# Designing a nanobody against ArdR

The target is antirestriction protein ArdR from Burkholderiales.

Target sequence: MSLIDEARRWRQQWGYVGRGGVIVVFEGKAQGWVNELRNPERWQPGCVAFDEQGRSWTTIAGNERDGALMWLPNDPIKGE

Starting nanobody, numbered sequentially along the chain: QVQLVESGGGLVQTGGSLRLSCAASGRSISNYYMGWFRQAPGKEREFVSSINSDGSRTFYANSVKGRFTISRDNAKNTVYLQMNSLKAEDTAVYYCAAFLDEGDVSVAAGYYDYWGQGTQVTVSS

Computed backbone of the complex, before any changes:
Amino acid sequence: MSLIDEARRWRQQWGYVGRGGVIVVFEGKAQGWVNELRNPERWQPGCVAFDEQGRSWTTIAGNERDGALMWLPNDPIKGE
Amino acid sequence: QVQLVESGGGLVQTGGSLRLSCAASGRSISNYYMGWFRQAPGKEREFVSSINSDGSRTFYANSVKGRFTISRDNAKNTVYLQMNSLKAEDTAVYYCAAFLDEGDVSVAAGYYDYWGQGTQVTVSS
Repeated sequence: MSLIDEARRWRQQWGYVGRGGVIVVFEGKAQGWVNELRNPERWQPGCVAFDEQGRSWTTIAGNERDGALMWLPNDPIKGE
Repeated sequence: QVQLVESGGGLVQTGGSLRLSCAASGRSISNYYMGWFRQAPGKEREFVSSINSDGSRTFYANSVKGRFTISRDNAKNTVYLQMNSLKAEDTAVYYCAAFLDEGDVSVAAGYYDYWGQGTQVTVSS
């Protein structure tokens, strides 16, 4: 299952379809929902957040103990 | 500002039951998202269960669904974990944790601001 499919499944299972925000995924598993991108330091580097439009961001920099320094936008997957 | 103290751990045989309690002090937990985590020796701390501030939503790790039940009593400032049908793999130190409930949901340990000291659960044979 792709990371975006995991995020979409979690939204359906827990009632977050149409609620905006992002689903944060780490190591292939959904970790939670937040209403908007914020607080990268609460997530370790390597988390990926997905919004309902399929945009995504990855936590980068920092370390596992202190959390990440920023949410970096990911390039969109090309239509092929 | 929130102090959490777990109790109710102990030694139990497989198939048995335990009820863990997490007593909070310093502030009312009525506005706090509460979770249980556990850590076996040599392993990473893992999510067990969580419950939002009014108890209307609960979450369970797949490994405990159907066997564990989380609940809260905000008047007693206490969260509970009822553990039934215990297995050897449930052996761990169990931790209570909290963060301010603003509608967010998280199973990630790094999202939780306050932690108890833990209570040992040992499931034998």

All structures and binding changes here are computed predictions, not measurements.

## Trial 1: Y111L

Y111L leaves the nanobody a much weaker predicted binder. In the starting design, this CDR3 tyrosine rests against the target's V34, R42 and W43, and its backbone hydrogen-bonds to R42. With leucine, no reliable pose emerges. A flat aromatic ring may suit these neighbors better than a branched chain.

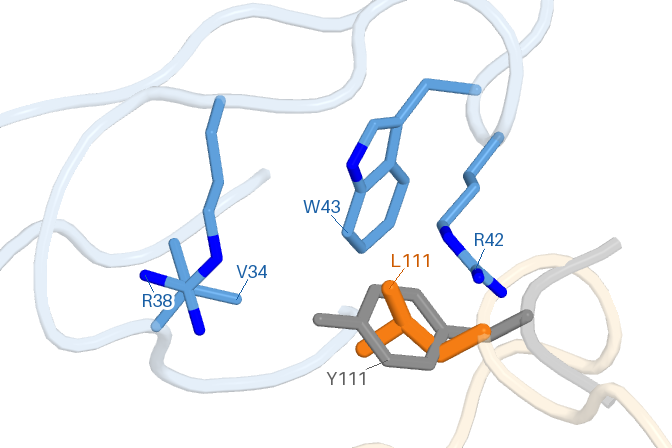
Y111L beside the target's V34, R38, R42 and W43, with the old side chain gray, the new one orange and target residues blue. In every panel, a dashed line is a polar contact in that particular model; a bond that most other predictions lack is treated as absent in the text.

## Trial 2: Y111I

There is reason to expect that Y111I makes binding weaker. Isoleucine also leaves the placement uncertain, suggesting that hydrophobicity alone cannot replace tyrosine against the target's R42 and W43.

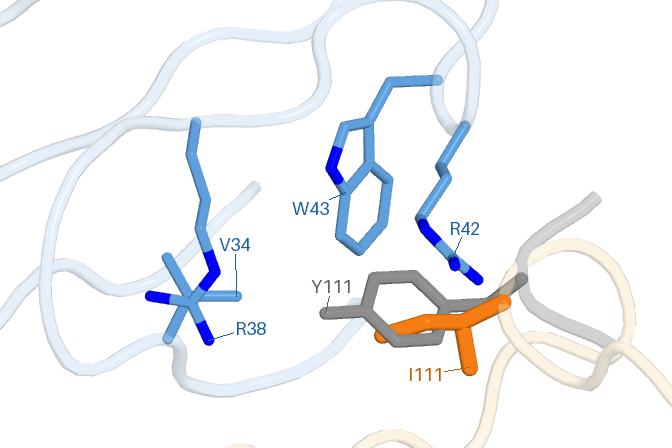
Y111I with the target's V34, R38, R42 and W43.

## Trial 3: F59H+G110L

With F59H+G110L, the modelled association is favored over the starting design. In CDR2, F59 leans on the target's W14, while histidine keeps that contact and adds Y16. In CDR3, G110 only grazes the target's R42, and leucine extends that light touch to Q44 and R65. Either mutation could be responsible, and both carry forward as the current lead.

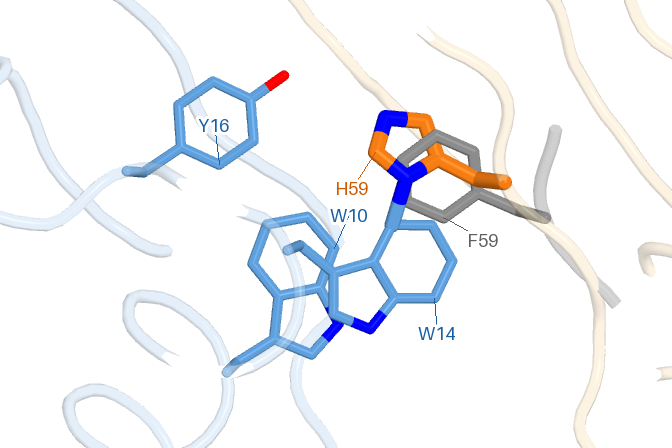
F59H with the target's W10, W14 and Y16.

## Trial 4: E102Q+S106P

My guess from the prediction is that E102Q+S106P weakens binding. E102, in CDR3, only brushes the target's N35 and R38. Glutamine hydrogen-bonds to both through its backbone, and also bonds to N39. Position 106 stays loosely against the target's Q31 strand, while the binder's V105 gains packing on W33. These added contacts do not explain the loss.

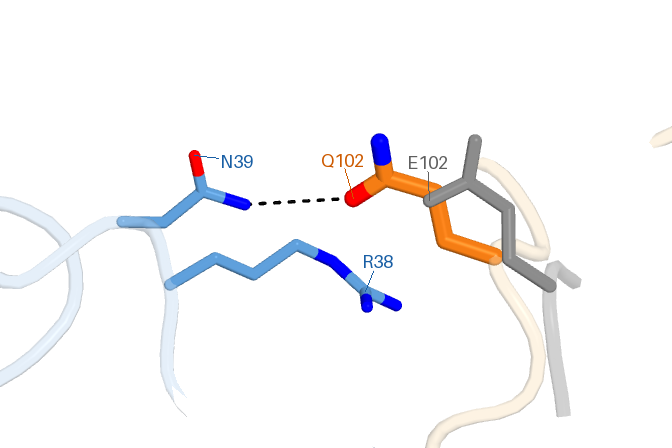
E102Q with the target's R38 and N39.

## Trial 5: R57W

For R57W, the model expects binding to fall. R57, in CDR2, sits close to the target's R19, so removing its positive charge might seem helpful. But tryptophan merely skims the target's W14 and G15. Arginine hydrogen-bonds to the W14 backbone in the starting design, so its long polar arm may be worth some repulsion.

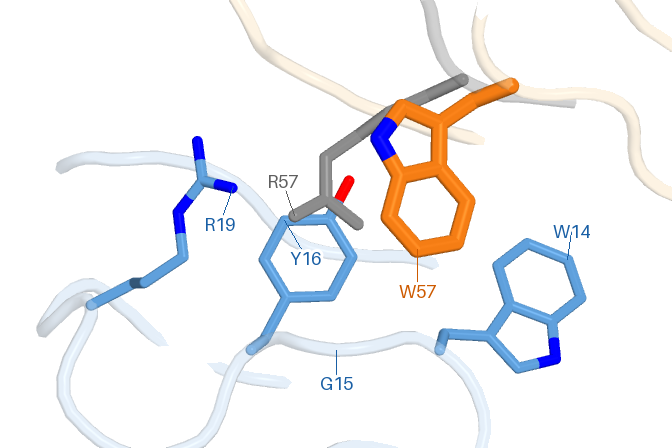
R57W with the target's W14, G15, Y16 and R19.

## Trial 6: Y111D

If you make Y111D, predicted binding goes down sharply. Tyrosine packs against the target's R42 and W43 in the current lead, whereas aspartate yields no dependable pose. An acid could in principle pair with R42, but that apparently cannot replace the ring.

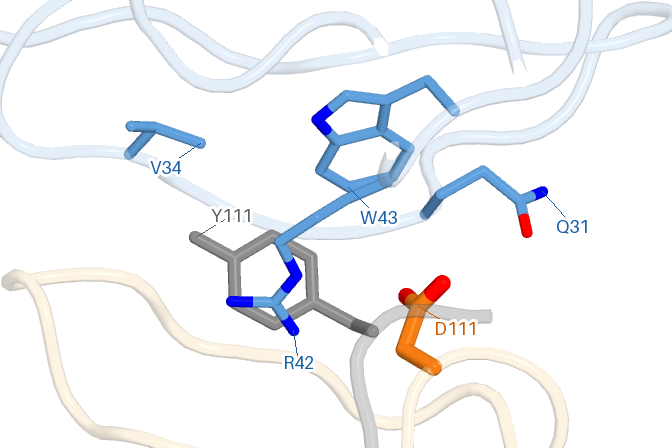
Y111D with the target's Q31, V34, R42 and W43.

## Trial 7: D104G

D104G leaves the nanobody a weaker binder in the prediction. This CDR3 aspartate lies against the target's V34 and forms a salt bridge with R38. Glycine loses both interactions, keeping only faint contact with W33 and V34. The binder's G103 gains a backbone hydrogen bond to the target's N35, which seemingly does not make up for the missing side chain.

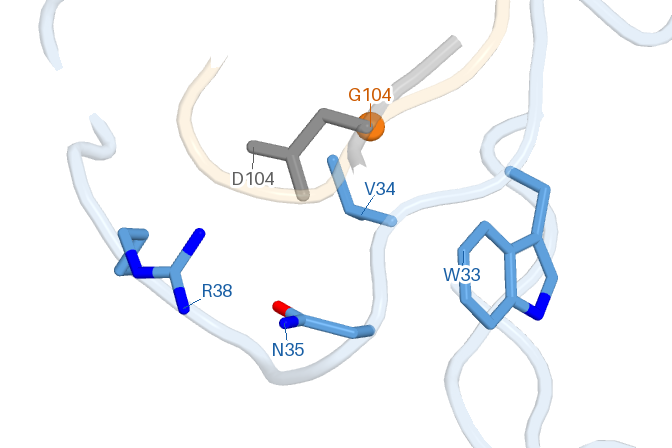
D104G with the target's W33, V34, N35 and R38.

## Trial 8: Y111E

We can expect Y111E to make binding much weaker. Glutamate reaches farther than aspartate, yet the binder again has no well-defined placement. What the target's R42 and W43 appear to need here is tyrosine's broad face.

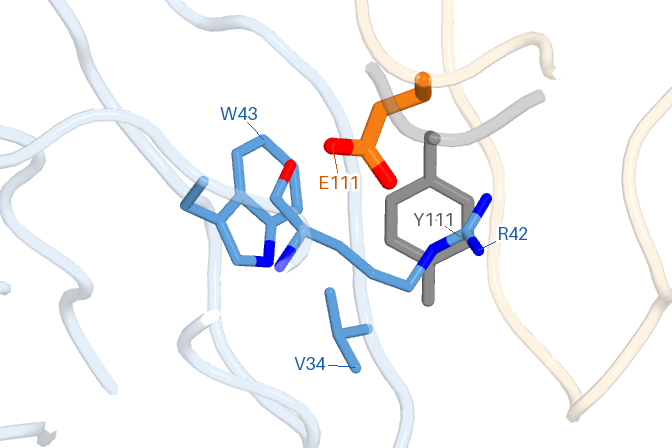
Y111E with the target's V34, R42 and W43.

## Trial 9: Y112V

With Y112V, the predicted association is strongly disfavored relative to the current lead. Y112 makes no consistent contact with the target, yet valine leaves the pose unresolved. Interface contacts cannot explain this, though the tyrosine may support CDR3's shape.

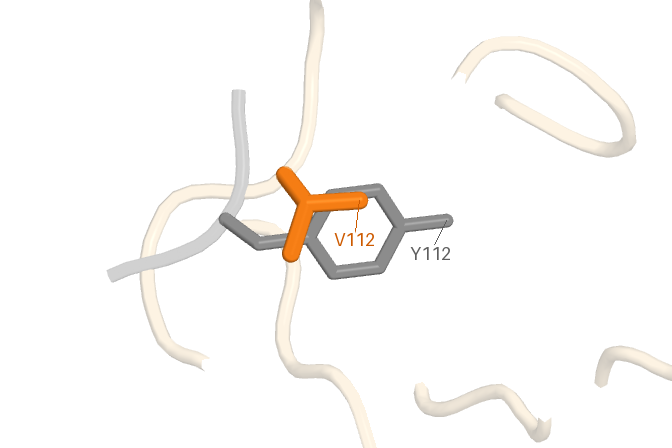
Y112V, with no target residue close enough to draw.

## Trial 10: D104N

Going by the model, my guess is that D104N strengthens binding. Asparagine keeps aspartate's packing on the target's V34 and trades the R38 salt bridge for a hydrogen bond to the N35 backbone. The binder's H59 also gains contact with the target's W10. An amide can donate a hydrogen bond where a carboxylate cannot, which may suit this loop. D104N joins the current lead.

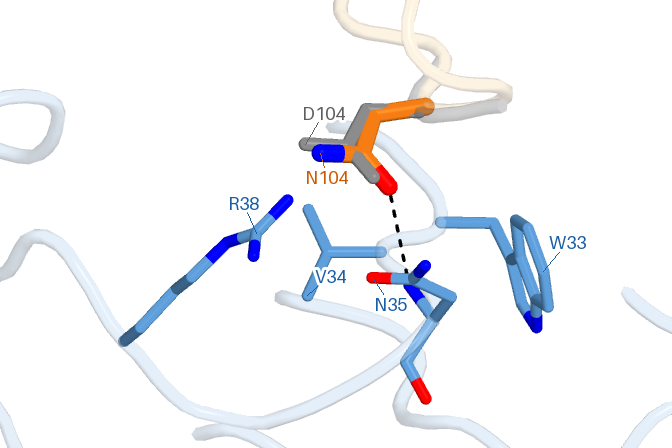
D104N with the target's W33, V34, N35 and R38.

## Trial 11: G103A+S106A

For G103A+S106A, the model expects binding to fall steeply. Both original CDR3 residues touch the target only lightly, G103 at W33 and S106 at Q31, G32 and W43. With two alanines, no trustworthy pose remains. The loop may need glycine's flexibility or serine's hydroxyl, but this trial cannot separate them.

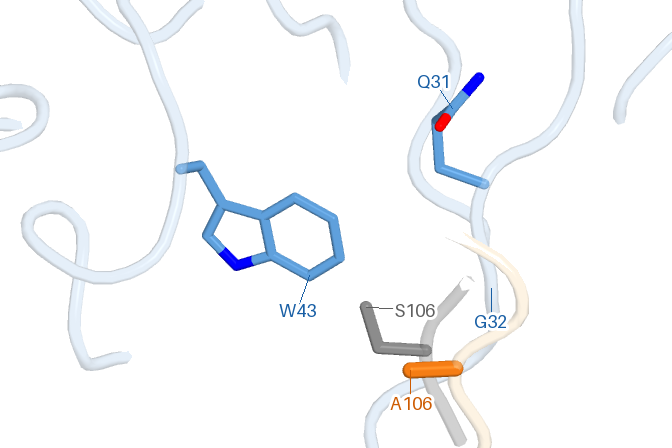
S106A with the target's Q31, G32 and W43.

## Trial 12: E102R

If you make E102R, predicted binding stays roughly put. In the current lead, E102 forms a salt bridge with the target's R38. Arginine has no lasting target contact, while the binder's L110 gains packing on the target's Q44. The salt bridge looks dispensable, and the mutation is not kept.

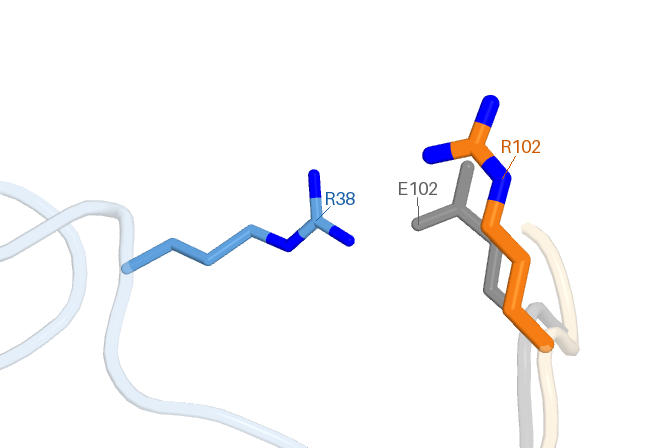
E102R with the target's R38.

## Trial 13: V107M

V107M leaves the nanobody a much stronger predicted binder. This CDR3 valine packs against the target's Q31 and pairs with it backbone to backbone. Methionine preserves both interactions and also reaches the target's helical W10, while the binder's L110 gains packing on Q44. The longer, flexible side chain probably covers aromatic surface that valine cannot reach. V107M carries into the current lead.

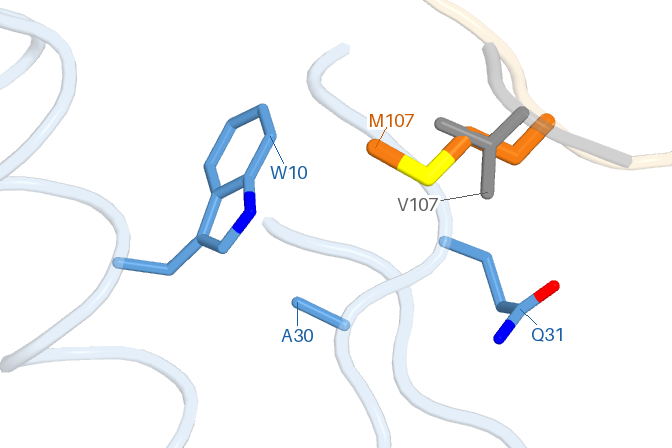
V107M with the target's W10, A30 and Q31.

## Trial 14: N104I

The prediction gives reason to expect that N104I makes binding weaker. Isoleucine packs against the target's V34 and R38 but cannot make asparagine's hydrogen bond to the N35 backbone. The binder's R57 and H59 gain contacts with the target's Y16, but L110 loses its packing on Q44 and Y111 on V34. A branched hydrophobe seems to fit poorly beside this polar loop.

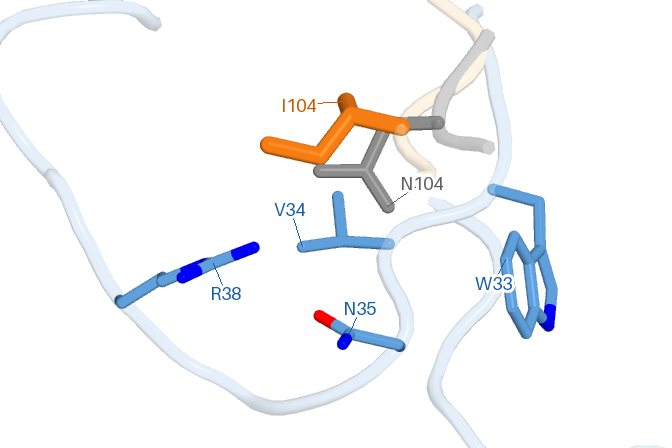
N104I with the target's W33, V34, N35 and R38.

## Trial 15: Y112F

With Y112F, the computed association is heavily disfavored relative to the current lead. Y112 only grazes the target's R42, yet removing its hydroxyl leaves no reliable pose. Since neither valine nor phenylalanine substitutes for it, the hydroxyl may help organize the nanobody itself, though the target contacts do not show this.

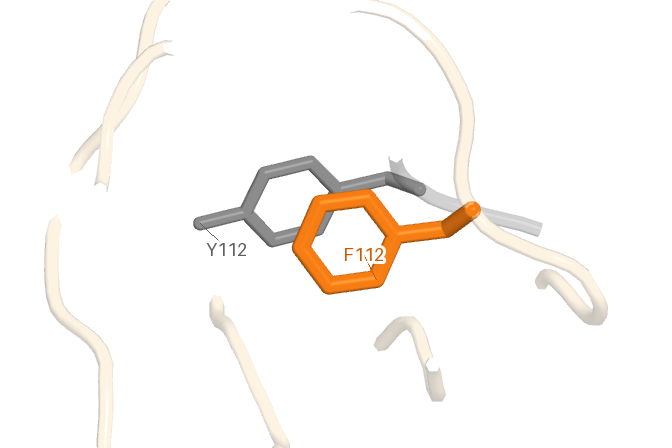
Y112F, with no target residue close enough to draw.

## Trial 16: N104H

My guess from the model is that N104H greatly weakens binding. Histidine still meets the target's V34, but the N35 hydrogen bond disappears and the pose shifts. The binder's R57 and M107 lose their hydrogen bonds to the target's W14 and Q31 backbones, and H59 leaves W10. New contacts from the binder's F47 to W14 and H59 to Y16 apparently do not compensate. The ring may be too bulky here.

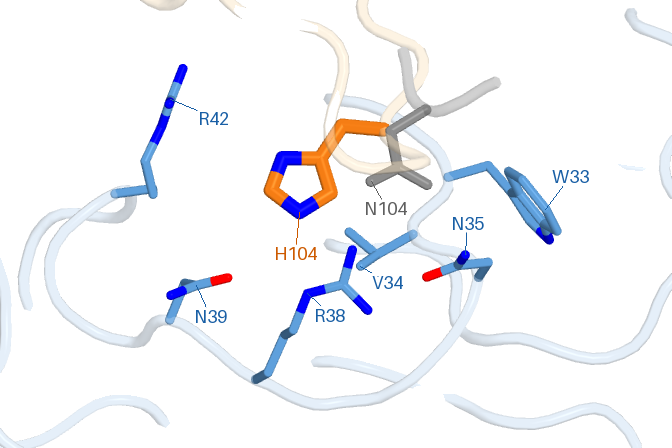
N104H with the target's W33, V34, N35, R38, N39 and R42.

## Trial 17: N104W+L110G

For N104W+L110G, the model expects binding to drop a long way. Tryptophan spreads over the target's V34, N39 and R42 but lacks the N35 hydrogen bond. Glycine gives up leucine's packing on the target's R42, W43 and Q44. The pose shifts, with the same gains and losses elsewhere as for N104H. That resemblance points to bulk at position 104, though either mutation may contribute.

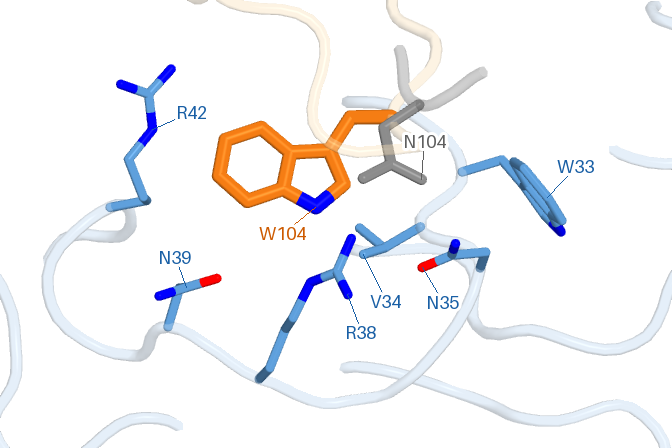
N104W with the target's W33, V34, N35, R38, N39 and R42.

## Trial 18: G103M+L110D

If you make G103M+L110D, predicted binding goes down substantially. Where G103 only brushes the target's W33, methionine packs against N35 and bonds to it backbone to backbone. Aspartate loses leucine's hold on the target's R42, W43 and Q44. Despite new contacts from the binder's H59 and E102, N104 loses its N35 hydrogen bond, and M107 and A108 lose packing on Q31 and W43. The lost packing is a plausible cause, but neither mutation is isolated.

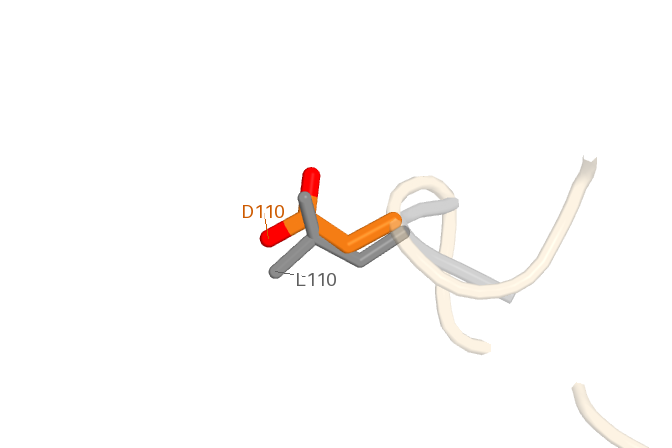
L110D, with the old binder laid onto the new pose and no target residue close enough to draw.

## The final design

The best design carries F59H+D104N+V107M+G110L. It has a confidently modelled interface and is predicted to bind much more strongly than the start.

Final sequence: QVQLVESGGGLVQTGGSLRLSCAASGRSISNYYMGWFRQAPGKEREFVSSINSDGSRTHYANSVKGRFTISRDNAKNTVYLQMNSLKAEDTAVYYCAAFLDEGNVSMAALYYDYWGQGTQVTVSS

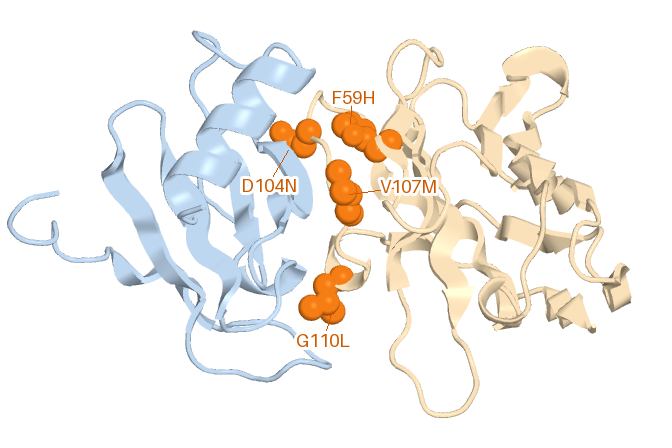
The whole final complex, with the target pale blue, the binder pale orange and side chains that differ from the start as orange spheres.

## What ArdR wants from a binder

The predictions favor a CDR3 that pairs along the target's strand, with the backbones of binder residues 105 and 107 bonding to W33 and Q31. At 107, they prefer methionine, long enough to reach the target's W10. At 104, they prefer a small polar side chain, especially asparagine, which rests on the target's V34 and bonds to the N35 backbone.

Around the target's R42 and W43, the favored design has tyrosine at 111, packing from A108 and L110, and a salt bridge from D113 to R42. In CDR2, R57 bonds to the target's W14 backbone and Y16, while H59 lies against W10 and W14. Neither H59 nor L110 was tested alone.

The predictions argue against aliphatic or acidic residues at 111, tryptophan at 57, and glycine, isoleucine or rings at 104. They also favor keeping Y112 despite its minimal target contact. Changes at 103, 106 and away from L110 fared poorly, though only in pairs. Salt bridges to the target's R38 appear optional, while well-fitted packing and backbone hydrogen bonds seem to matter more.